A histidine sits in a loop of CysA, the ATP-binding protein of a sulfate/thiosulfate importer, between a proline and a tyrosine. Its ring offers a binder both a flat face to lean on and nitrogens for hydrogen bonding.

The target sequence: MTALFGLSGSGKSSLINLVSGLINPDEGCITLNDNVLFDAEEGICLPPNQRNIGYVFQDARLFPHYTVKGNLRYGMRNTSKEEFDYIVELLGIGHLLKRYPITLSGGEKQRVAIGRALLTDPEILLMDEPLSALDLPRKRELLNYLERLSKEINIPILYVTHSLDELLCLAERVVLLTDGKVESYDVLEAVWDSPLFLPWKQQNQQSAVLSLPVFCIIHLIK

The starting design, a 65-residue minibinder: SPSEEIRLIYFAISKKLFEKFMKAREEGDEKRVEELDRIMISLFEDETFYEVFQEFMKEWLEENQ

Folding the sequences together gives this model.
Amino acid sequence: MTALFGLSGSGKSSLINLVSGLINPDEGCITLNDNVLFDAEEGICLPPNQRNIGYVFQDARLFPHYTVKGNLRYGMRNTSKEEFDYIVELLGIGHLLKRYPITLSGGEKQRVAIGRALLTDPEILLMDEPLSALDLPRKRELLNYLERLSKEINIPILYVTHSLDELLCLAERVVLLTDGKVESYDVLEAVWDSPLFLPWKQQNQQSAVLSLPVFCIIHLIK
Amino acid sequence: SPSEEIRLIYFAISKKLFEKFMKAREEGDEKRVEELDRIMISLFEDETFYEVFQEFMKEWLEENQ
Repeated sequence: MTALFGLSGSGKSSLINLVSGLINPDEGCITLNDNVLFDAEEGICLPPNQRNIGYVFQDARLFPHYTVKGNLRYGMRNTSKEEFDYIVELLGIGHLLKRYPITLSGGEKQRVAIGRALLTDPEILLMDEPLSALDLPRKRELLNYLERLSKEINIPILYVTHSLDELLCLAERVVLLTDGKVESYDVLEAVWDSPLFLPWKQQNQQSAVLSLPVFCIIHLIK
Repeated sequence: SPSEEIRLIYFAISKKLFEKFMKAREEGDEKRVEELDRIMISLFEDETFYEVFQEFMKEWLEENQ
């Protein structure tokens, strides 16, 4: 899992919008693994609906007129029963399938939203501050599922946060943003020891280092 | 208040749309289900309507349990 980390207004939302194709850069290229999403020189510009991106927003925004099962099936194409059952089990939402979103906790809604996103068979999963609207017990619960998710799925995850605790818990690699500019991109241990990260570390013990899984590199140009 | 009046209107609309949607599903009228689905999803872009629809769903579930 790669975390996109920085203060509010640092360019995190702009980066997600560029990757998703909601806005386009004037020059440069955007690649996702081996897939070119945008290249100004080659004249390549995939529209958002062709980028195969799974979104998890800060507010889950489930369709309230469908059950959990109805929400999960909304964007499915050729998903097997086995694949459906695997995602449902991985996210711990099998007991919720017949319930409507209004009956769910915030953490349960987010797990359903993640499941719905994964069941569209995306090339990447983008999570935009998925914990920020949750109370502490629900954050801890969802963090446990996110940690397992990062180990189990085979697609890259880009996790956007301004929370140091989430970064330390989940990230293998960190993109540090300041004023719309990438200040650093490396494995968490290297970024943690960097002078660029010092202002954030002053609130935490420097001896507290977490070992996190390494996942993916996204090449992004403005 | 004007805010309370708008929410009362949205509640009535939520009830009407959802009841028509459920009836169309029960009757197997797939074309009507798709039309009502499209209308409701479009309206959910409004934050106030989304909130009020969820309040309606809570009451509907309590009455139908």

That histidine, the target's H65, met side chains from all three binder helices, while helix 3 also reached the target's Y100. Each mutant was made from the best design so far, called the reference, and compared with it. Nothing here was measured: the structures were predicted, and every statement about binding was inferred from them.

## S42E

The binder's S42, on helix 2, had no lasting contact with the target. Swapping it for glutamate left predicted binding about the same. The longer, negatively charged side chain found no steady partner either, which probably explains the indifference. The starting design remained the reference.

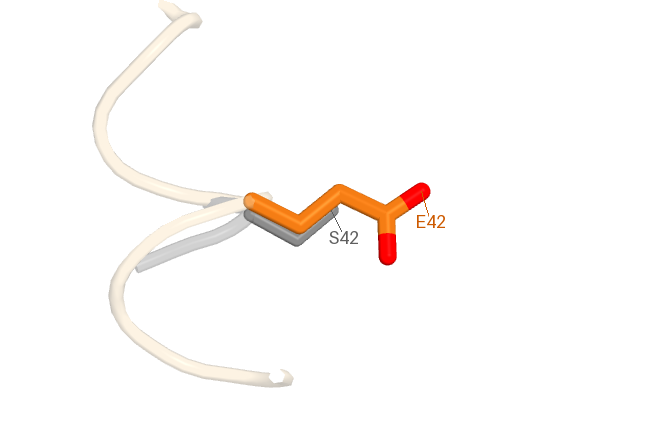
S42E, with the old side chain in gray and the new one in orange; target residues, blue in the close-ups, are too distant to be drawn here. In every panel, a dashed line is a polar contact in that particular model; the text goes by what most predictions agree on, which may be fewer bonds.

## K58P/L61V

Two swaps came together on binder helix 3, where K58 grazed the target's I102 and L61 rested against the target's Y100. The mutant ranked worse and was dropped. P58 lay against I102 and V61 still met Y100, so the contacts did not explain the decline. Proline lacks the backbone NH that a helix uses for hydrogen bonding, making it the likelier culprit, but neither swap was tested alone.

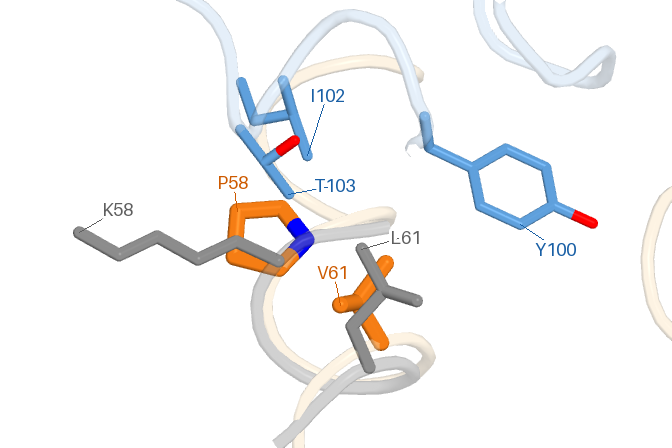
K58P/L61V with the target's Y100, I102 and T103.

## E47W

Tryptophan replaced the binder's E47, a helix 3 residue that formed a salt bridge with the target's R61 but also sat near the like-charged target residue D59. The ranking hardly moved. W47 leaned on both D59 and R61, while the binder's Y50 lost its contact with R61. New packing and relief from repulsion may have roughly paid for what was given up.

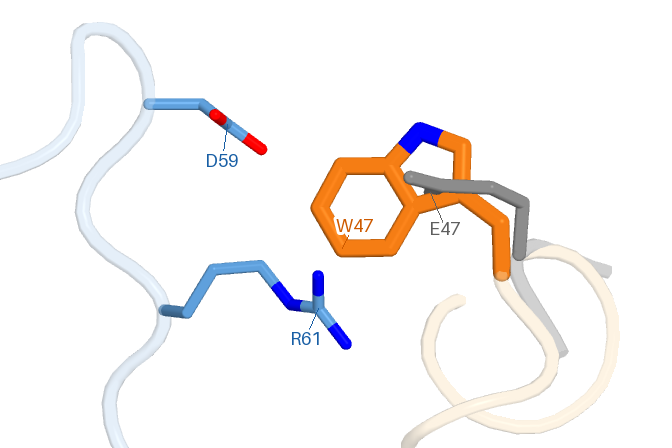
E47W beside the target's D59 and R61.

## E45Y

On binder helix 2, E45 only brushed the target's R61. With tyrosine in its place, predicted binding was essentially unchanged. Y45 made the same glancing contact, suggesting that this position lay too far toward the rim for its charge or ring to count for much.

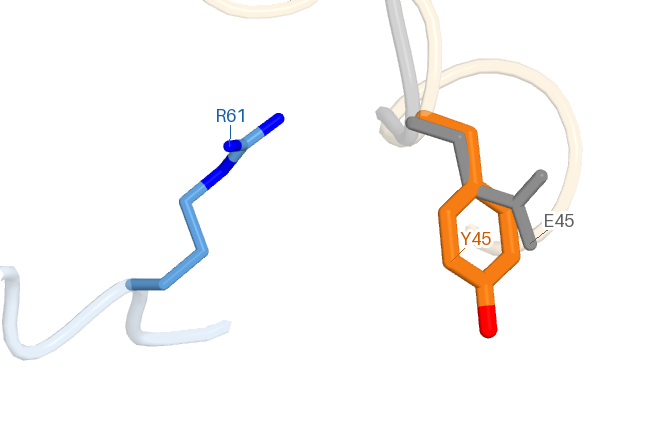
E45Y near the target's R61.

## M40H

The binder's M40, also on helix 2, lay against the target's H65 and was swapped for histidine. This mutant ranked about level with the reference. H40 kept the contact, so a polar ring could apparently cover this side of H65 about as well as a flexible, greasy chain.

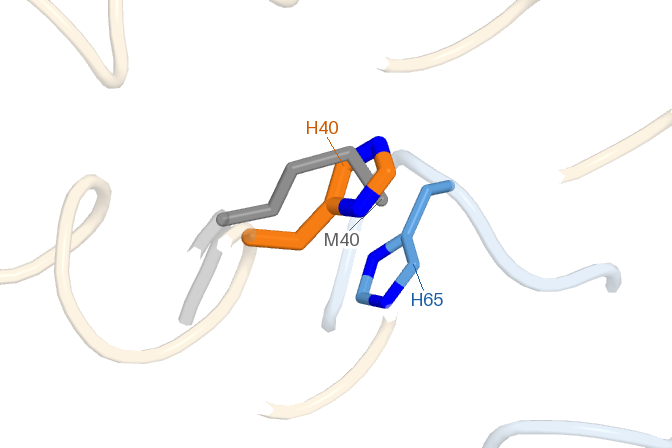
M40H next to the target's H65.

## F21L

From binder helix 1, F21 touched the target's H65 and Y66. Replacing it with leucine weakened predicted binding. L21 still met H65 but no longer reached Y66. Leucine is hydrophobic too, so the cost may have come from giving up the size and flat shape of an aromatic ring, rather than from any one contact.

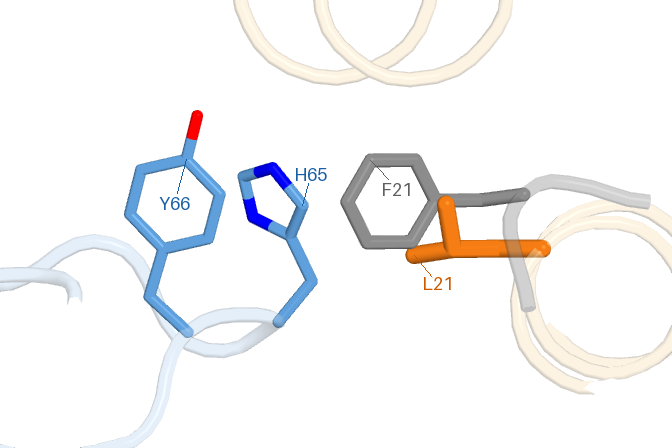
F21L with the target's H65 and Y66.

## D37W

D37, on binder helix 2, hydrogen-bonded to the target's H65 and Y66 and also nestled against Y66. It was swapped for tryptophan. The mutant ranked far worse, and the binder could no longer be placed reliably on the target, leaving no new contacts to read. Most likely the bulky indole could neither fit the space of a small carboxylate nor accept its hydrogen bonds.

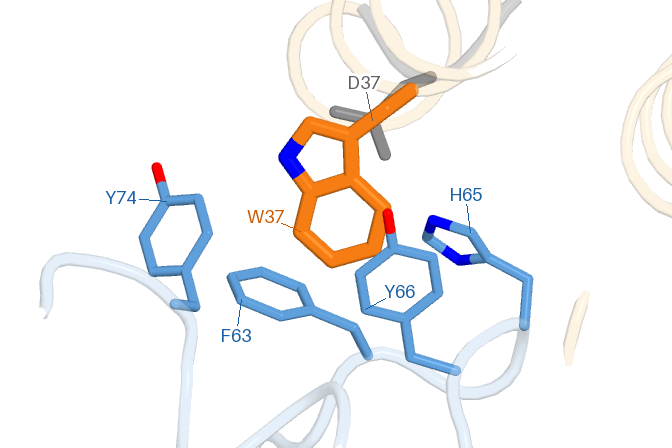
D37W with the target's F63, H65, Y66 and Y74.

## M40N

Asparagine was tried in place of the binder's M40, the methionine resting on the target's H65. Predicted binding stayed about where it had been. The shorter N40 only skimmed H65, while the binder's M57 gained a contact with that ring. Either M57 compensated, or close packing from position 40 had contributed little to begin with.

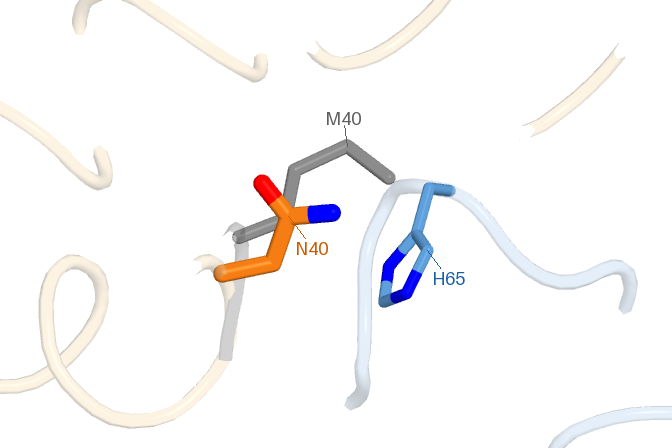
M40N beside the target's H65.

## F53H/Q54F

This mutant changed neighbors on binder helix 3: F53, which sat against the target's P64 and H65, and Q54, which touched P64. Predicted binding was far weaker. No trustworthy arrangement of the complex emerged. A polar histidine may have been a poor cover for the proline, or the added phenylalanine may have crowded it, but the two effects could not be separated.

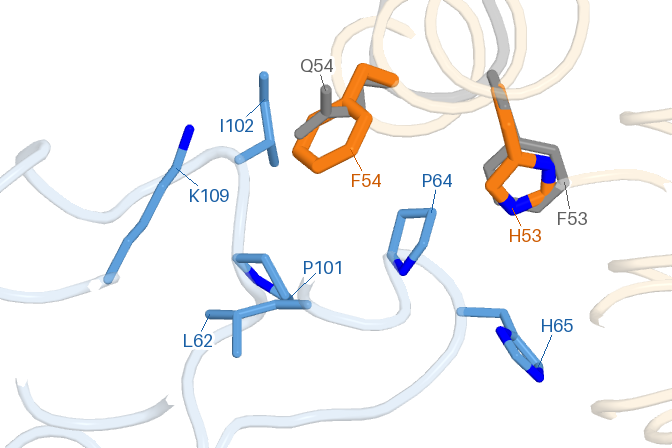
F53H/Q54F with target residues including L62, P64, H65 and I102.

## M57L

Farther along binder helix 3, M57 leaned on the target's Y100. The swap to leucine ranked worse. L57 still touched Y100, and the binder's F18 now did too, but the binder's Q54 lost the target's P64 and its W60 lost Y100. Leucine is branched and less pliable than methionine, so it plausibly shifted how the helix sat, at its neighbors' expense.

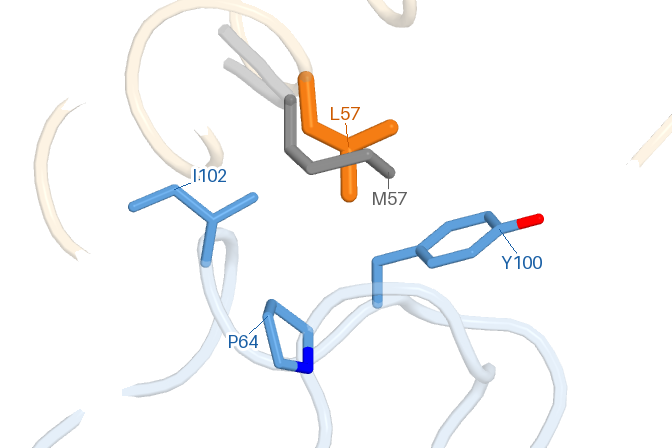
M57L among the target's P64, Y100 and I102.

## L61T

Near the end of the same helix, the binder's L61, another partner of the target's Y100, became threonine. There was no appreciable change in rank. T61 stayed against Y100, and the binder's K58 settled onto the target's I102. A smaller, partly polar side chain seemed sufficient here. The reference was still the starting design.

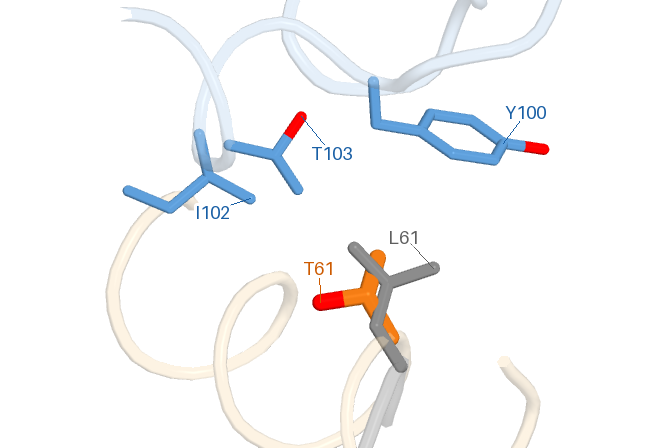
L61T with the target's Y100, I102 and T103.

## Y50M/M57L

The binder's Y50, on helix 3, lay against the target's R61 and P64 and hydrogen-bonded to the backbone of the target's L62. It became methionine, while the binder's M57, on the target's Y100, again became leucine. Together they ranked far worse.

M50 kept only the P64 contact, and the binder's F44 lost its backbone hydrogen bond to R61. The shifts seen with M57L alone returned, and the binder's D37 gained a hydrogen bond to the target's Y74. Because the drop exceeded that of M57L alone, losing the tyrosine's ring and hydroxyl probably did additional harm.

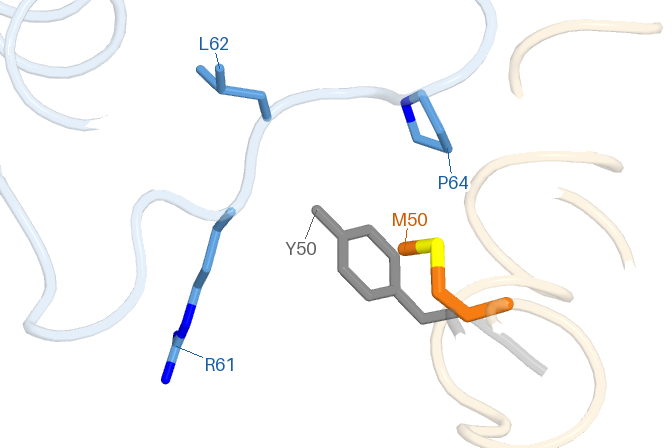
Y50M with the target's R61, L62 and P64.

## F44Y

F44, on binder helix 2, pressed against the target's P64 and H65 and made a backbone hydrogen bond to the target's R61. Swapping it for tyrosine added just a hydroxyl group. Predicted binding was stronger, and this mutant became the reference.

Y44 preserved the old contacts, reached the target's F63 and formed a hydrogen bond to H65. The likely advantage was that a ring which already fitted stayed in place while offering the histidine another polar partner.

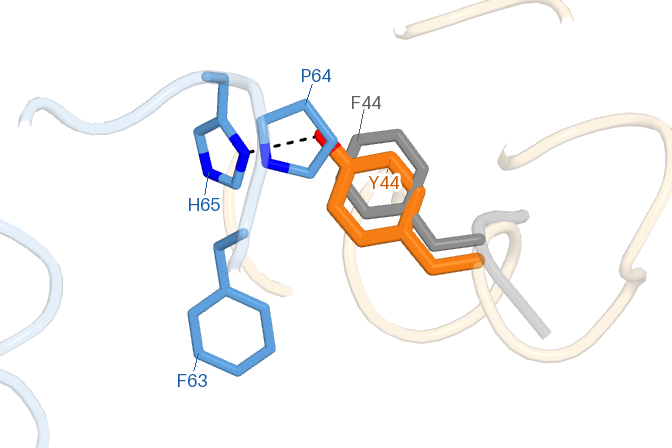
F44Y with the target's F63, P64 and H65.

## E59Q/L61V

With Y44 in place, two swaps were made on binder helix 3. E59 had no regular partner on the target, and L61 rested on the target's Y100. The pair ranked better, and both were carried forward in the new reference.

Q59 remained out of steady contact and V61 still touched Y100, so the contacts offered no explanation. Removing a negative charge or trimming the side chain at 61 might have helped, but neither swap could be credited alone. Valine's presence here did add to the suspicion that proline had caused the trouble in K58P/L61V.

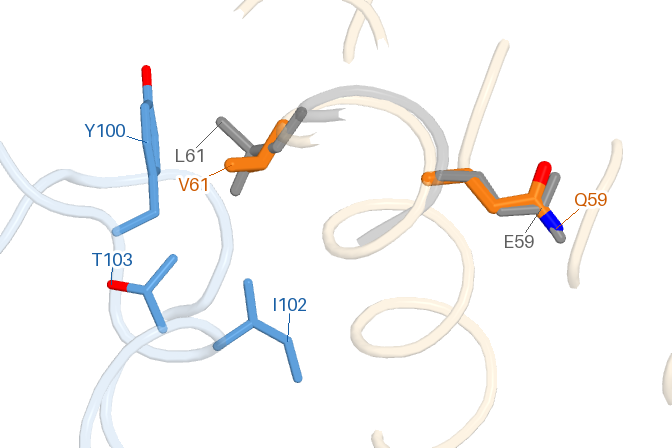
E59Q/L61V with the target's Y100, I102 and T103.

## F21Y

The binder's F21, still against the target's H65 and Y66, was swapped for tyrosine. The mutant ranked on a par with the reference and was not kept. Y21 touched H65 but not Y66, and the binder's M57 picked up a contact with H65. Leucine had also lost Y66 and had ranked worse, so keeping an aromatic ring may have mattered more than keeping that contact.

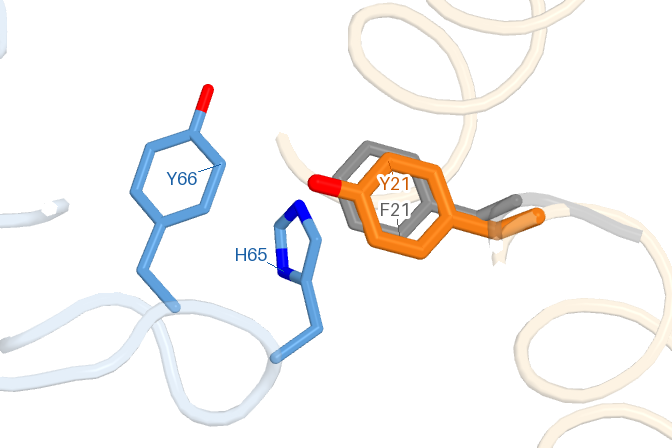
F21Y beside the target's H65 and Y66.

## F21Y/E30D

The same swap at the binder's F21, neighbor to the target's H65 and Y66, was paired with a shortening of E30, a binder helix 2 residue without any stable target contact. Predicted binding showed no real change, and the reference stood. Y21 again kept only H65, the binder's M57 again reached that histidine, and D30 found no partner. Exchanging one acid for another off the interface appeared to be neutral.

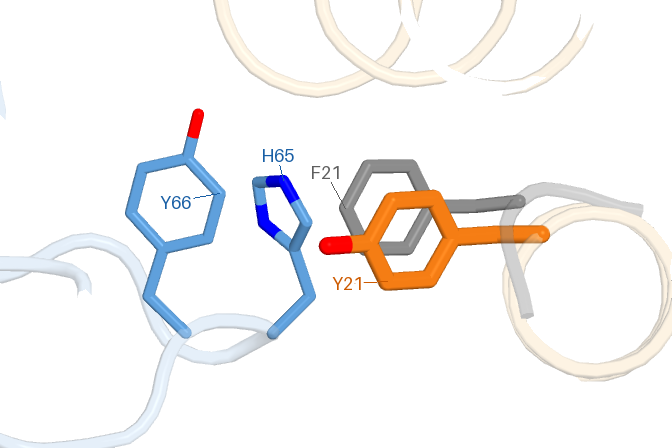
The F21Y swap of this pair, with the target's H65 and Y66.

## The best design and what the target favors

The best design was F44Y/E59Q/L61V, which ranked far better than the start and had a confidently predicted interface.

Its sequence: SPSEEIRLIYFAISKKLFEKFMKAREEGDEKRVEELDRIMISLYEDETFYEVFQEFMKQWVEENQ

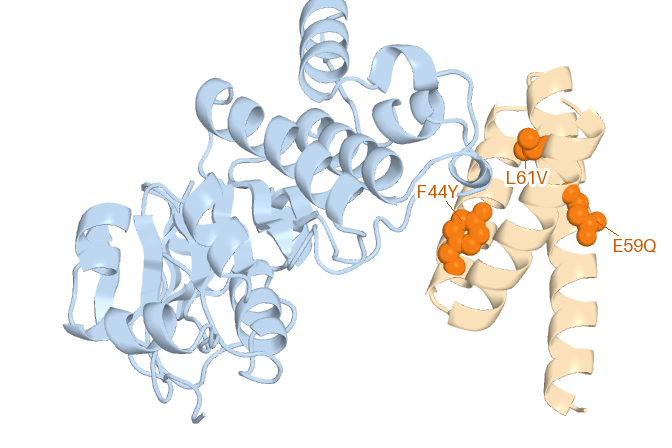
The whole final complex, with the target in pale blue, the binder in pale orange and the side chains that differ from the start as orange spheres.

The predictions favored a binder that surrounds the target's loop from R61 to Y66 with aromatic rings and well-placed hydrogen bonds. Around the target's H65, that meant a small acceptor, aspartate, at binder position 37, a tyrosine at 44 that both packs and hydrogen-bonds, and either phenylalanine or tyrosine at 21. The binder's Y50 tied into the loop's backbone, while its F53 and Q54 covered the target's P64, although the evidence for these three came from paired swaps.

Against the target's Y100, the predictions preferred flexible methionine to leucine at binder position 57 and accepted smaller side chains at 61. Binder positions 40, 42, 45 and 47 tolerated the swaps tried without gaining from them. For stronger predicted binding, the things to avoid were bulk at 37, branching at 57, loss of the ring at 21 or 50, changing 53 and 54 together as tried here, and probably proline within helix 3.